Editing a nanobody against a kinesin light chain

The target was kinesin light chain from Pleosporales, possibly a single domain of it.

Target sequence: MALYSNGQYKAAEKLDVEVMKARKRVLGDEHPNTLFSMNNLASTYSSQGLWGKAKELQVQVMEARKRVLSDEHPYTLISMNNLAFTLQSQARHEEALALMVHSTQS

Starting nanobody, numbered sequentially along its chain: QVQLQESGGGLVQAGGSLRLSCAASGSIFRIDLMGWYRQAPGKEREFVATIIWNGGPKYADSVKGRFTISRDNAKNTVYLQMNSLKPEDTAVYYCAVFRTSGGYGEIDEEYWGQGTQVTVSS

The predicted pose of the binder on its target:
Amino acid sequence: MALYSNGQYKAAEKLDVEVMKARKRVLGDEHPNTLFSMNNLASTYSSQGLWGKAKELQVQVMEARKRVLSDEHPYTLISMNNLAFTLQSQARHEEALALMVHSTQS
Amino acid sequence: QVQLQESGGGLVQAGGSLRLSCAASGSIFRIDLMGWYRQAPGKEREFVATIIWNGGPKYADSVKGRFTISRDNAKNTVYLQMNSLKPEDTAVYYCAVFRTSGGYGEIDEEYWGQGTQVTVSS
């Protein structure tokens, strides 16, 4: 399967997903390196504005860390911080779109 | 580079109050995770409180309702107001900052203060 320049972002996403799946299979769903891969994929989604997909992974990472480490562990807390940042980014984007629609209609 | 300087520790009688401050030098990002940890003699360092970016504070069960964390981003300072102090609160209190690259990733930088002693007498 050949991937070219216009598909480079989709190819990078596919590789991140493949790495995550391999780590889940070899290391387990809640292994620290599996969770690192999931968080990295979420970061890729957030940087592309795919906040729904980022949120889905970030919630899974946060919940797994709560079970494995604790609610108060720094890795759990940074997962909450990352999720908050994604939610705020999504809200700001939706607000900007709403302002654009209103300005063209007024 | 970030350097942390704690202040406000000391000796206080049970039931009393103290306010700890942690001033950061250098650049503190709004998304940095800031918090307080403590270590009693012969025990492991334990979580006390953090303040999540654009979210509410988080507390250890043992201090909830008695301690209040707050953050002044303009002064690059985090505070811990400690009320109704108990002898069990006696410890060295450490300020910490945890940072992620770009606000999405994992912790890749940790900064710790030198600690301030809090002693609560009965």
């Amino acid at each position: 399967m050949a991937l070219y320049s216009n598909g480079q972002y989709k190819a990078a996403e596919k590789l991140d997903v493949e790495v995550m799946k391999a780590r889940k299979r070899v290391l387990g769903d809640e292994h620290p390196n599996t969770l690192f891969s999931m968080n990295n994929l979420a970061s890729t989604y957030s940087s592309q504005g795919l906040w729904g997909k980022a949120k889905e992974l970030q919630v899974q990472v946060m919940e797994a860390r709560k079970r494995v480490l604790s609610d108060e562990h720094p890795y759990t807390l940074i997962s909450m911080n990352n999720l908050a940042f994604t939610l705020q980014s999504q809200a700001r984007h939706e607000e900007a779109l709403a302002l654009m629609v209103h300005s063209t209609q007024s | 580079q970030v350097q942390l300087q704690e202040s406000g520790g000391g000796l206080v009688q049970a039931g009393g109050s103290l306010r700890l401050s942690c001033a950061a030098s250098g650049s503190i990002f709004r998304i940095d995770l800031m918090g307080w940890y403590r270590q009693a003699p012969g025990k492991e360092r334990e979580f006390v409180a953090t303040i999540i970016w654009n979210g509410g504070p988080k507390y250890a069960d043992s201090v909830k309702g008695r301690f209040t964390i707050s953050r002044d981003n303009a002064k690059n300072t985090v505070y811990l107001q400690m009320n109704s102090l108990k002898p069990e609160d006696t410890a060295v209190y450490y300020c910490a900052v945890f940072r992620t690259s770009g606000g999405y990733g994992e912790i890749d930088e940790e900064y710790w203060g030198q600690g301030t002693q809090v002693t609560v007498s009965s």

All structures and outcomes here were computed predictions, and none was measured in an assay.

Round 1. K58F replaced a CDR2 lysine that lay against the target's Leu77. The variant scored above the starting design and became the reference. Phe58 kept Leu77 and also reached the target's Asp71 and Met80, so a ring probably covered this largely greasy patch better than a flexible, charged chain.

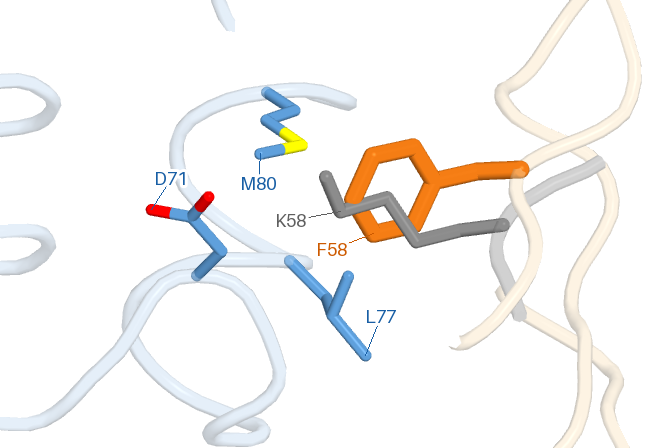
K58F beside target Asp71, Leu77 and Met80, with the old side chain gray, the new one orange and the target's residues blue. Only one of the repeated predictions is pictured each time, with dashes for its possible hydrogen bonds; some don't hold up in repeat predictions, and the text doesn't count them.

Round 2. Y104V and G105H altered CDR3. Tyr104 had rested on the target's Ser43, Ser46 and Phe85, with backbone hydrogen bonds to Asn39, Ser43 and Asn82; Gly105 shared the two asparagines. The modelled interface deteriorated sharply, leaving no reliable pose. A branched valine or a side chain in place of glycine could each have distorted this closely held backbone.

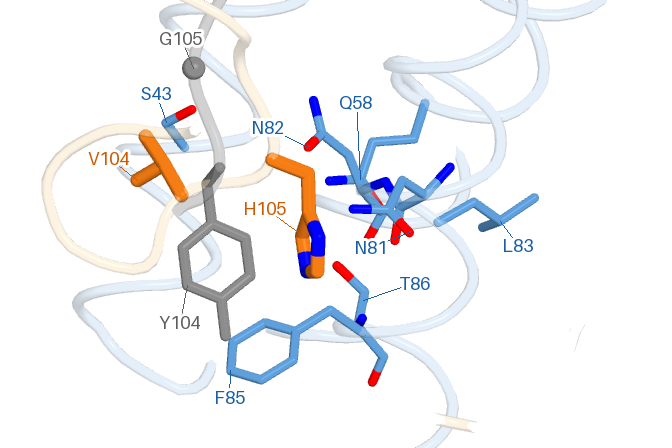
Y104V and G105H laid onto the earlier pose, near target Ser43, Asn82 and Phe85.

Round 3. N54F, F58Y, F98R and G105R came together. Asn54 had touched the target's Gln88, Phe58 its Leu77 patch, Phe98 its Pro74, and Gly105 its Asn39 and Asn82. This variant scored far below the reference and could not be placed with confidence. Crowding at 105 was again a suspect, though only one among four.

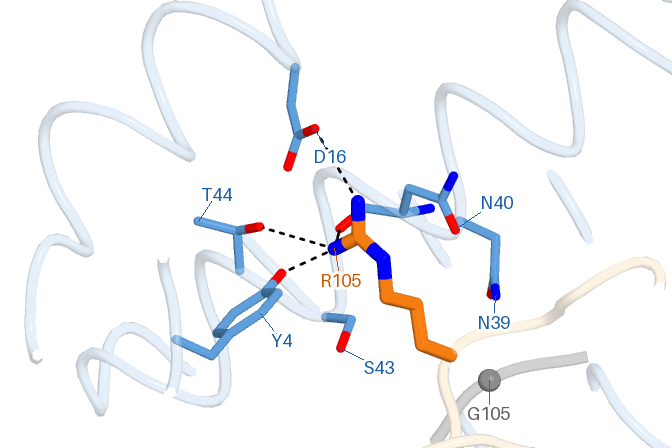
G105R near target Asn39, Asn40 and Ser43.

Round 4. I31R was paired with Y104F. In CDR1, Ile31 had a backbone hydrogen bond to the target's Asn81 and leaned on Phe85, which Tyr104 also touched. The result was about level with the reference, which stayed. Arg31 reproduced the isoleucine's contacts, and Phe104 kept backbone bonds to Asn39 and Asn82, although its bond to Ser43 and that of Gly105 to Asn82 disappeared. The tyrosine hydroxyl seemed dispensable.

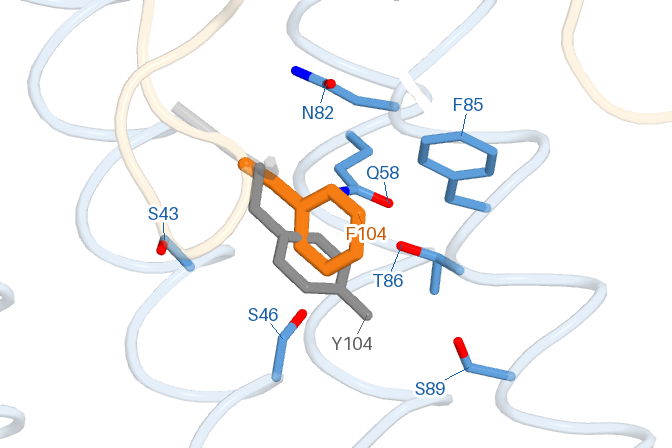
Y104F among target Ser43, Ser46, Asn82 and Phe85.

Round 5. N54Q lengthened the residue touching the target's Gln88, while E106N removed a CDR3 glutamate that packed against the target's Phe36, hydrogen-bonded to Asn39 and formed a salt bridge with Arg65. The modelled interface deteriorated greatly, and its geometry became uncertain. A shorter, neutral asparagine could not have kept that salt bridge, a plausible cause that was not separated from N54Q.

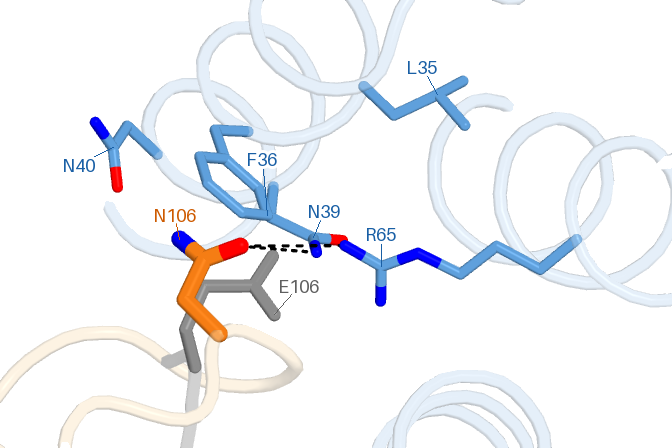
E106N near target Phe36, Asn39 and Arg65.

Round 6. F98R and G103A changed two CDR3 residues: Phe98 had sat on the target's Pro74, and Gly103 had only grazed Asn82 and Phe85. The pair scored well below the reference, with no trustworthy placement. Putting a charge against a nonpolar proline may have been costly, but the alanine could also have strained the loop.

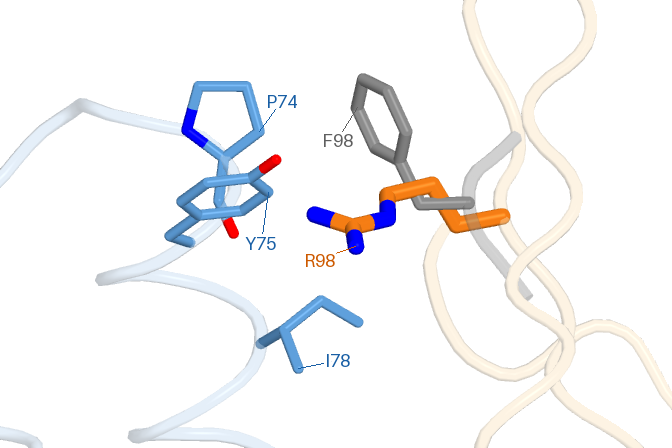
F98R laid onto the earlier pose, beside target Pro74, Tyr75 and Ile78.

Round 7. I31L moved the branch point of the residue contacting the target's Asn81 and Phe85. The modelled interface deteriorated. Leu31 kept both contacts, so nothing local explained this. The binder's Tyr104 gained packing against target Asn82 but lost its backbone bonds to Asn39 and Ser43, suggesting a possible knock-on effect in CDR3.

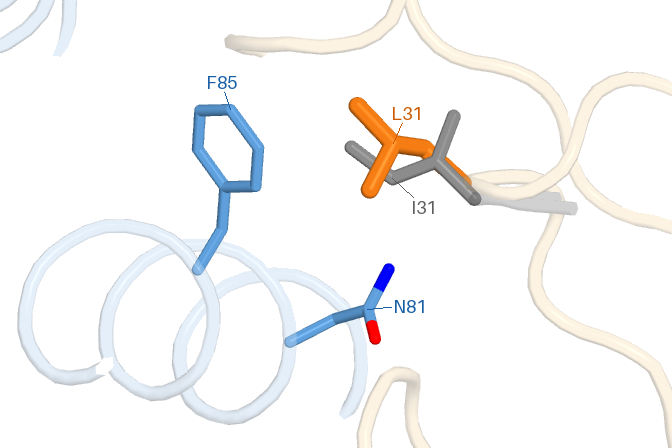
I31L beside target Asn81 and Phe85.

Round 8. T100N replaced a CDR3 threonine that rested on the target's Ile78. It scored below the reference, and the pose was no longer dependable. Threonine's methyl group probably suited the isoleucine better than a more polar amide did.

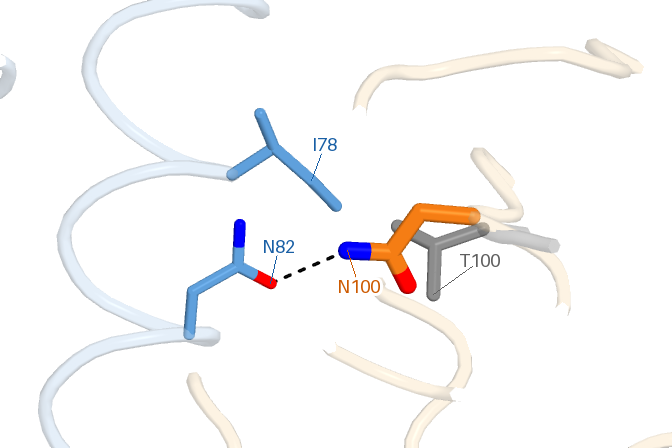
T100N near target Ile78 and Asn82.

Round 9. I51L changed a CDR2 residue that scarcely reached the target's Asn81. The modelled interface deteriorated and lacked a convincing pose. Contacts offered no explanation; this position usually points into the nanobody's core, so the edit may have disturbed the loop's support.

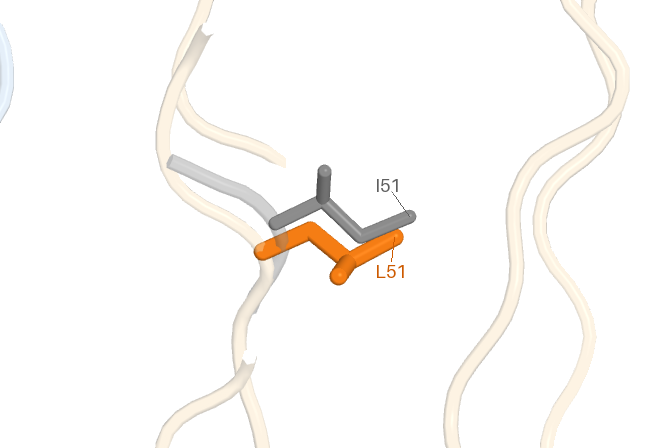
I51L, with no target residue close enough to be drawn.

Round 10. L33I and F58Y acted on either side of the target's Leu77: Leu33 of CDR1 had also touched Ile78, and Phe58 had also touched Asp71 and Met80. Together they scored below the reference. The binder shifted, leaving Ile33 on Pro74 and Leu77 and Tyr58 on Leu77 alone. The binder's Ile31 lost its contacts, and framework Phe47 came off Leu77. This patch appeared sensitive to shape, though either edit could have been responsible.

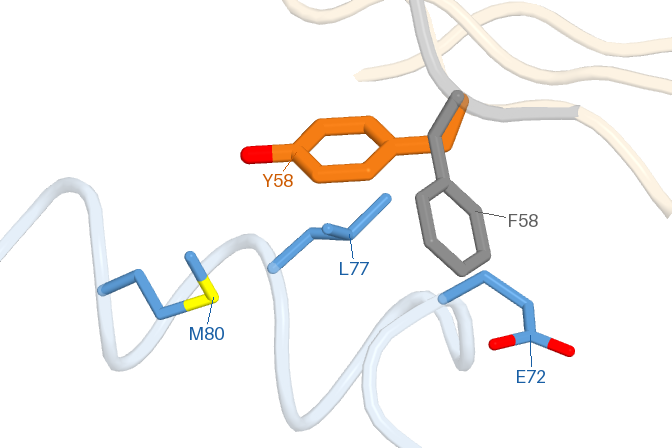
F58Y near target Glu72, Leu77 and Met80, with the old binder laid onto the new pose.

Round 11. G103P stiffened CDR3 where glycine had brushed the target's Asn82 and Phe85. The modelled interface was essentially unchanged, and the edit was not kept. Pro103 packed against Phe85, while the binder's Ile31 lost both Phe85 and its bond to Asn81, and Ile52 moved from target Met80 to Asn81. Gains and losses probably cancelled.

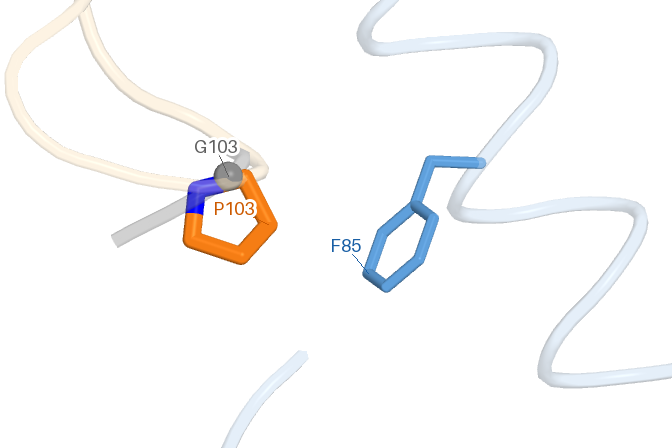
G103P beside target Phe85.

Round 12. E106I, on its own, replaced the glutamate engaging the target's Phe36, Asn39 and Arg65. The variant scored far below the reference and had no credible pose. Isoleucine could offer nonpolar packing but neither the side-chain hydrogen bond nor the salt bridge, so the carboxylate was probably what mattered.

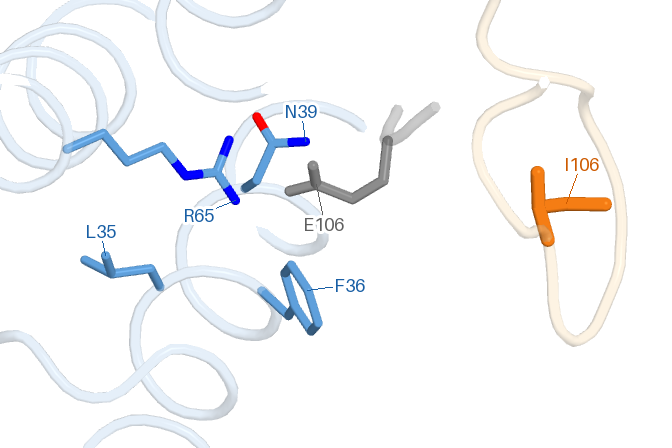
E106I laid onto the earlier pose, near target Leu35, Phe36, Asn39 and Arg65.

Round 13. I31R returned, now with W53Y in CDR2. Both old residues had backbone bonds to the target's Asn81 and touched Phe85, with Trp53 extending to Gln88. The modelled interface improved, and both edits entered the reference. The new residues kept the same partners and the binder's Tyr104 lost its backbone bond to target Asn39, so contacts did not explain the gain. The smaller ring may have fitted better, but neither edit was tested alone.

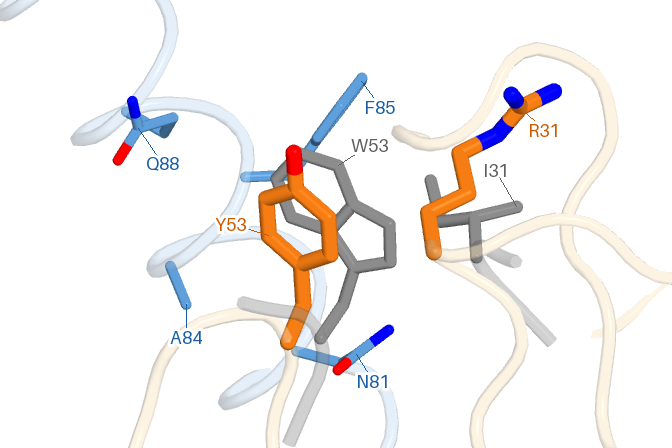
W53Y and I31R near target Asn81, Ala84, Phe85 and Gln88.

Round 14. I52F, F58W, E106W and I107M spanned CDR2 and CDR3. Ile52 and Phe58 had shared the target's Met80, Glu106 had paired with Arg65, and Ile107 had covered Pro74, Tyr75 and Ile78. The modelled interface deteriorated severely, with no settled pose. Judging from round 12, losing Glu106 could have sufficed, so little was learned about the other edits.

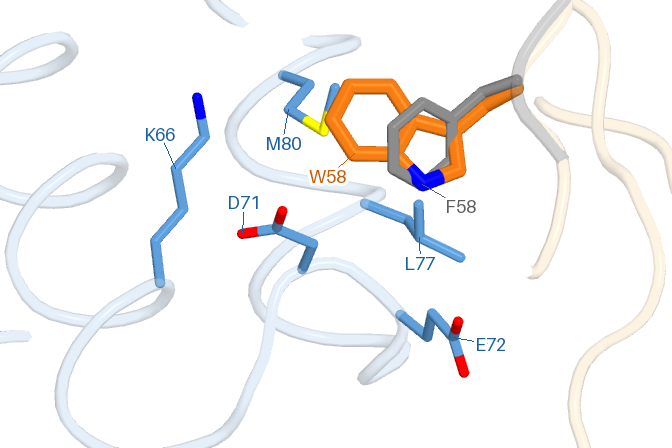
F58W laid onto the earlier pose, among target Asp71, Glu72, Leu77 and Met80.

Round 15. I52L reshaped the CDR2 side chain lying on the target's Met80. It scored above the reference and was carried forward. Leu52 touched both Met80 and Asn81, and the binder's Asn54 gained target Ala84 while losing a hydrogen bond to Gln88. The binder's Thr50 and Tyr104 came off target Leu77 and Ser46, respectively. Branching farther from the backbone probably let leucine sit better along this helix.

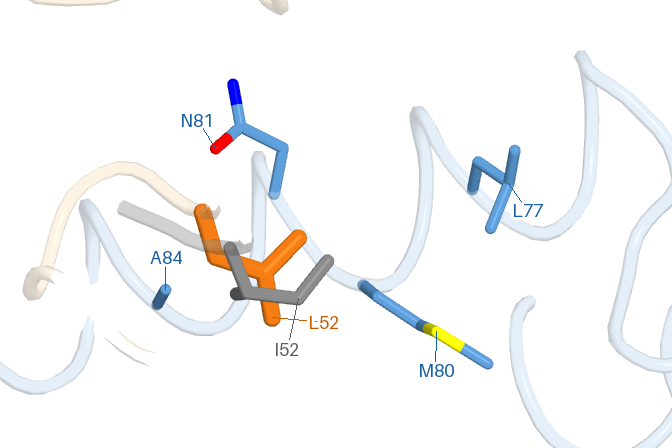
I52L among target Leu77, Met80, Asn81 and Ala84.

Round 16. Y104M replaced a tyrosine that by now only skimmed the target's Ser43. The variant scored about the same, so the reference stood. Met104 made backbone bonds to Asn39 and Asn82 and packed against Ser46, Asn82 and Phe85, while the binder's Gly105 lost a backbone bond to Ser43. A ring seemed unnecessary here, and the extra contacts brought no clear benefit.

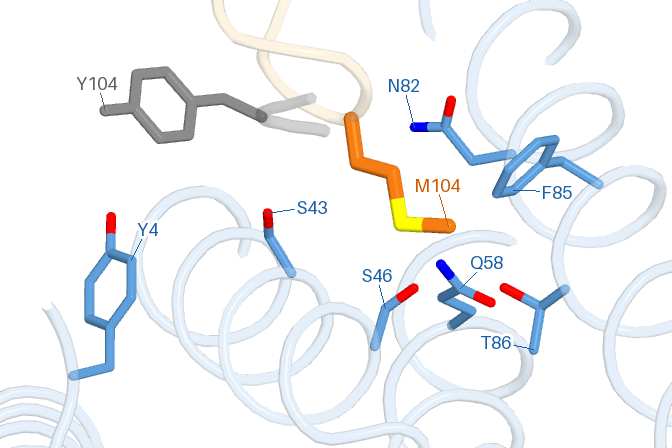
Y104M near target Ser43, Ser46, Asn82 and Phe85.

Round 17. G56N, F98L, Y104F and I107L were combined. Gly56 in CDR2 had no lasting target contact, Phe98 had touched the target's Pro74, Tyr104 had skimmed Ser43, and Ile107 had covered Pro74, Tyr75 and Ile78. The modelled interface improved, and all four were kept. Asn56 still had no steady partner, Leu98 added Ile78, and Leu107 gave up Pro74. Phe104 touched Asn40 and made backbone bonds to Asn39 and Ser43, the latter lost by Gly105. In CDR2, Leu52 gained target Ala84 and Asn54 gained Gln88. Better nonpolar packing and a reseated CDR3 were plausible reasons, but no single edit could be credited.

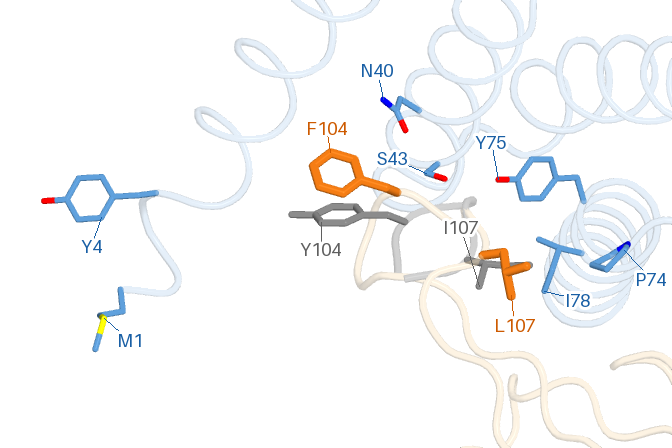
Y104F and I107L near target Asn40, Ser43, Pro74, Tyr75 and Ile78.

Round 18. N54Y and E106I replaced the asparagine on the target's Ala84 and Gln88 and the glutamate paired with its Arg65. The variant scored far below the reference, without a reliable pose. E106I had done as much alone, so the missing carboxylate was the likely cause and the effect of Tyr54 remained unknown.

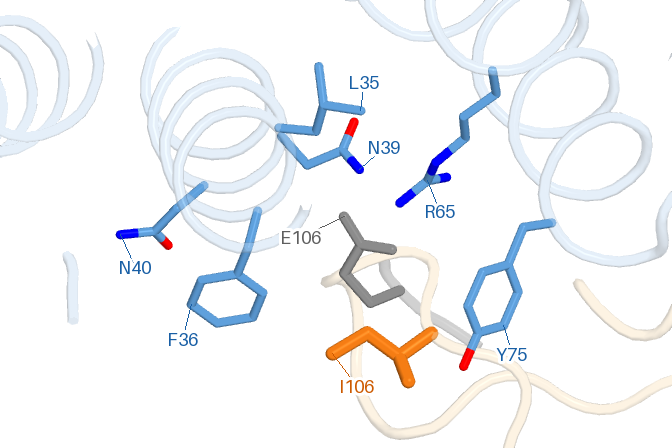
E106I near target Phe36, Asn39, Arg65 and Tyr75.

Round 19. L33E put an acid in place of the CDR1 leucine nestled against the target's Leu77, Ile78 and Asn81. The modelled interface deteriorated drastically, and the binder's position became uncertain. Burying a charge against two aliphatic side chains probably cost both packing and hydration.

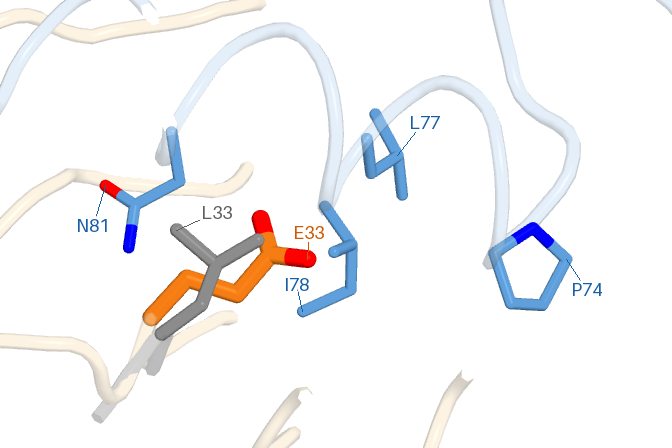
L33E laid onto the earlier pose, near target Pro74, Leu77, Ile78 and Asn81.

The best design was the round 17 reference, carrying I31R, I52L, W53Y, G56N, K58F, F98L, Y104F and I107L. It scored far above the start and had a confidently predicted interface.

Final sequence: QVQLQESGGGLVQAGGSLRLSCAASGSIFRRDLMGWYRQAPGKEREFVATILYNGNPFYADSVKGRFTISRDNAKNTVYLQMNSLKPEDTAVYYCAVLRTSGGFGELDEEYWGQGTQVTVSS

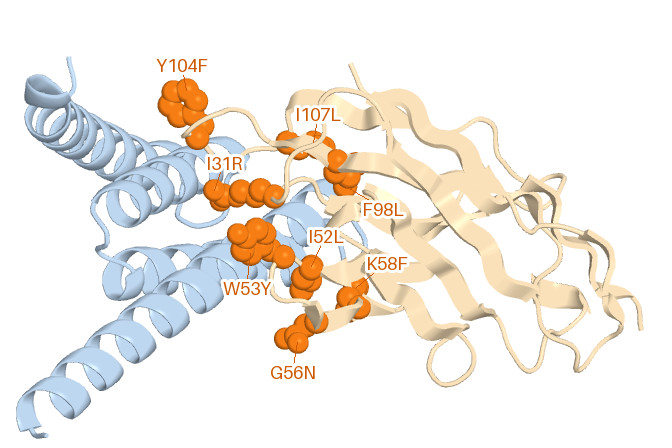
The final complex, with the target pale blue, the binder pale orange and the side chains that differ from the start as orange spheres.

The predictions favored nonpolar cover for the target's helical stretch from Pro74 to Met80. Phenylalanine at binder position 58 and leucine at 52 each helped as single edits, while Leu33, Leu98, Thr100, Leu107 and framework Phe47 completed the packing. Farther along, the binder's Arg31 and Tyr53 supplied backbone bonds to the target's Asn81 and rested against Phe85.

On the polar side, the predictions favored glutamate at binder position 106, facing the target's Arg65 and Asn39, and a CDR3 backbone at 103 to 105 able to bond with the target's Asn39, Ser43 and Asn82. Position 104 accepted tyrosine, phenylalanine or methionine. Glycine looked safest at 105, although its replacements were never tested alone.

What the predictions disfavored most clearly was removing Glu106 or placing an acid at binder position 33. Arginine at 98 was suspect, and even I31L, I51L and T100N scored lower, so chemical similarity was no guarantee of a good modelled fit.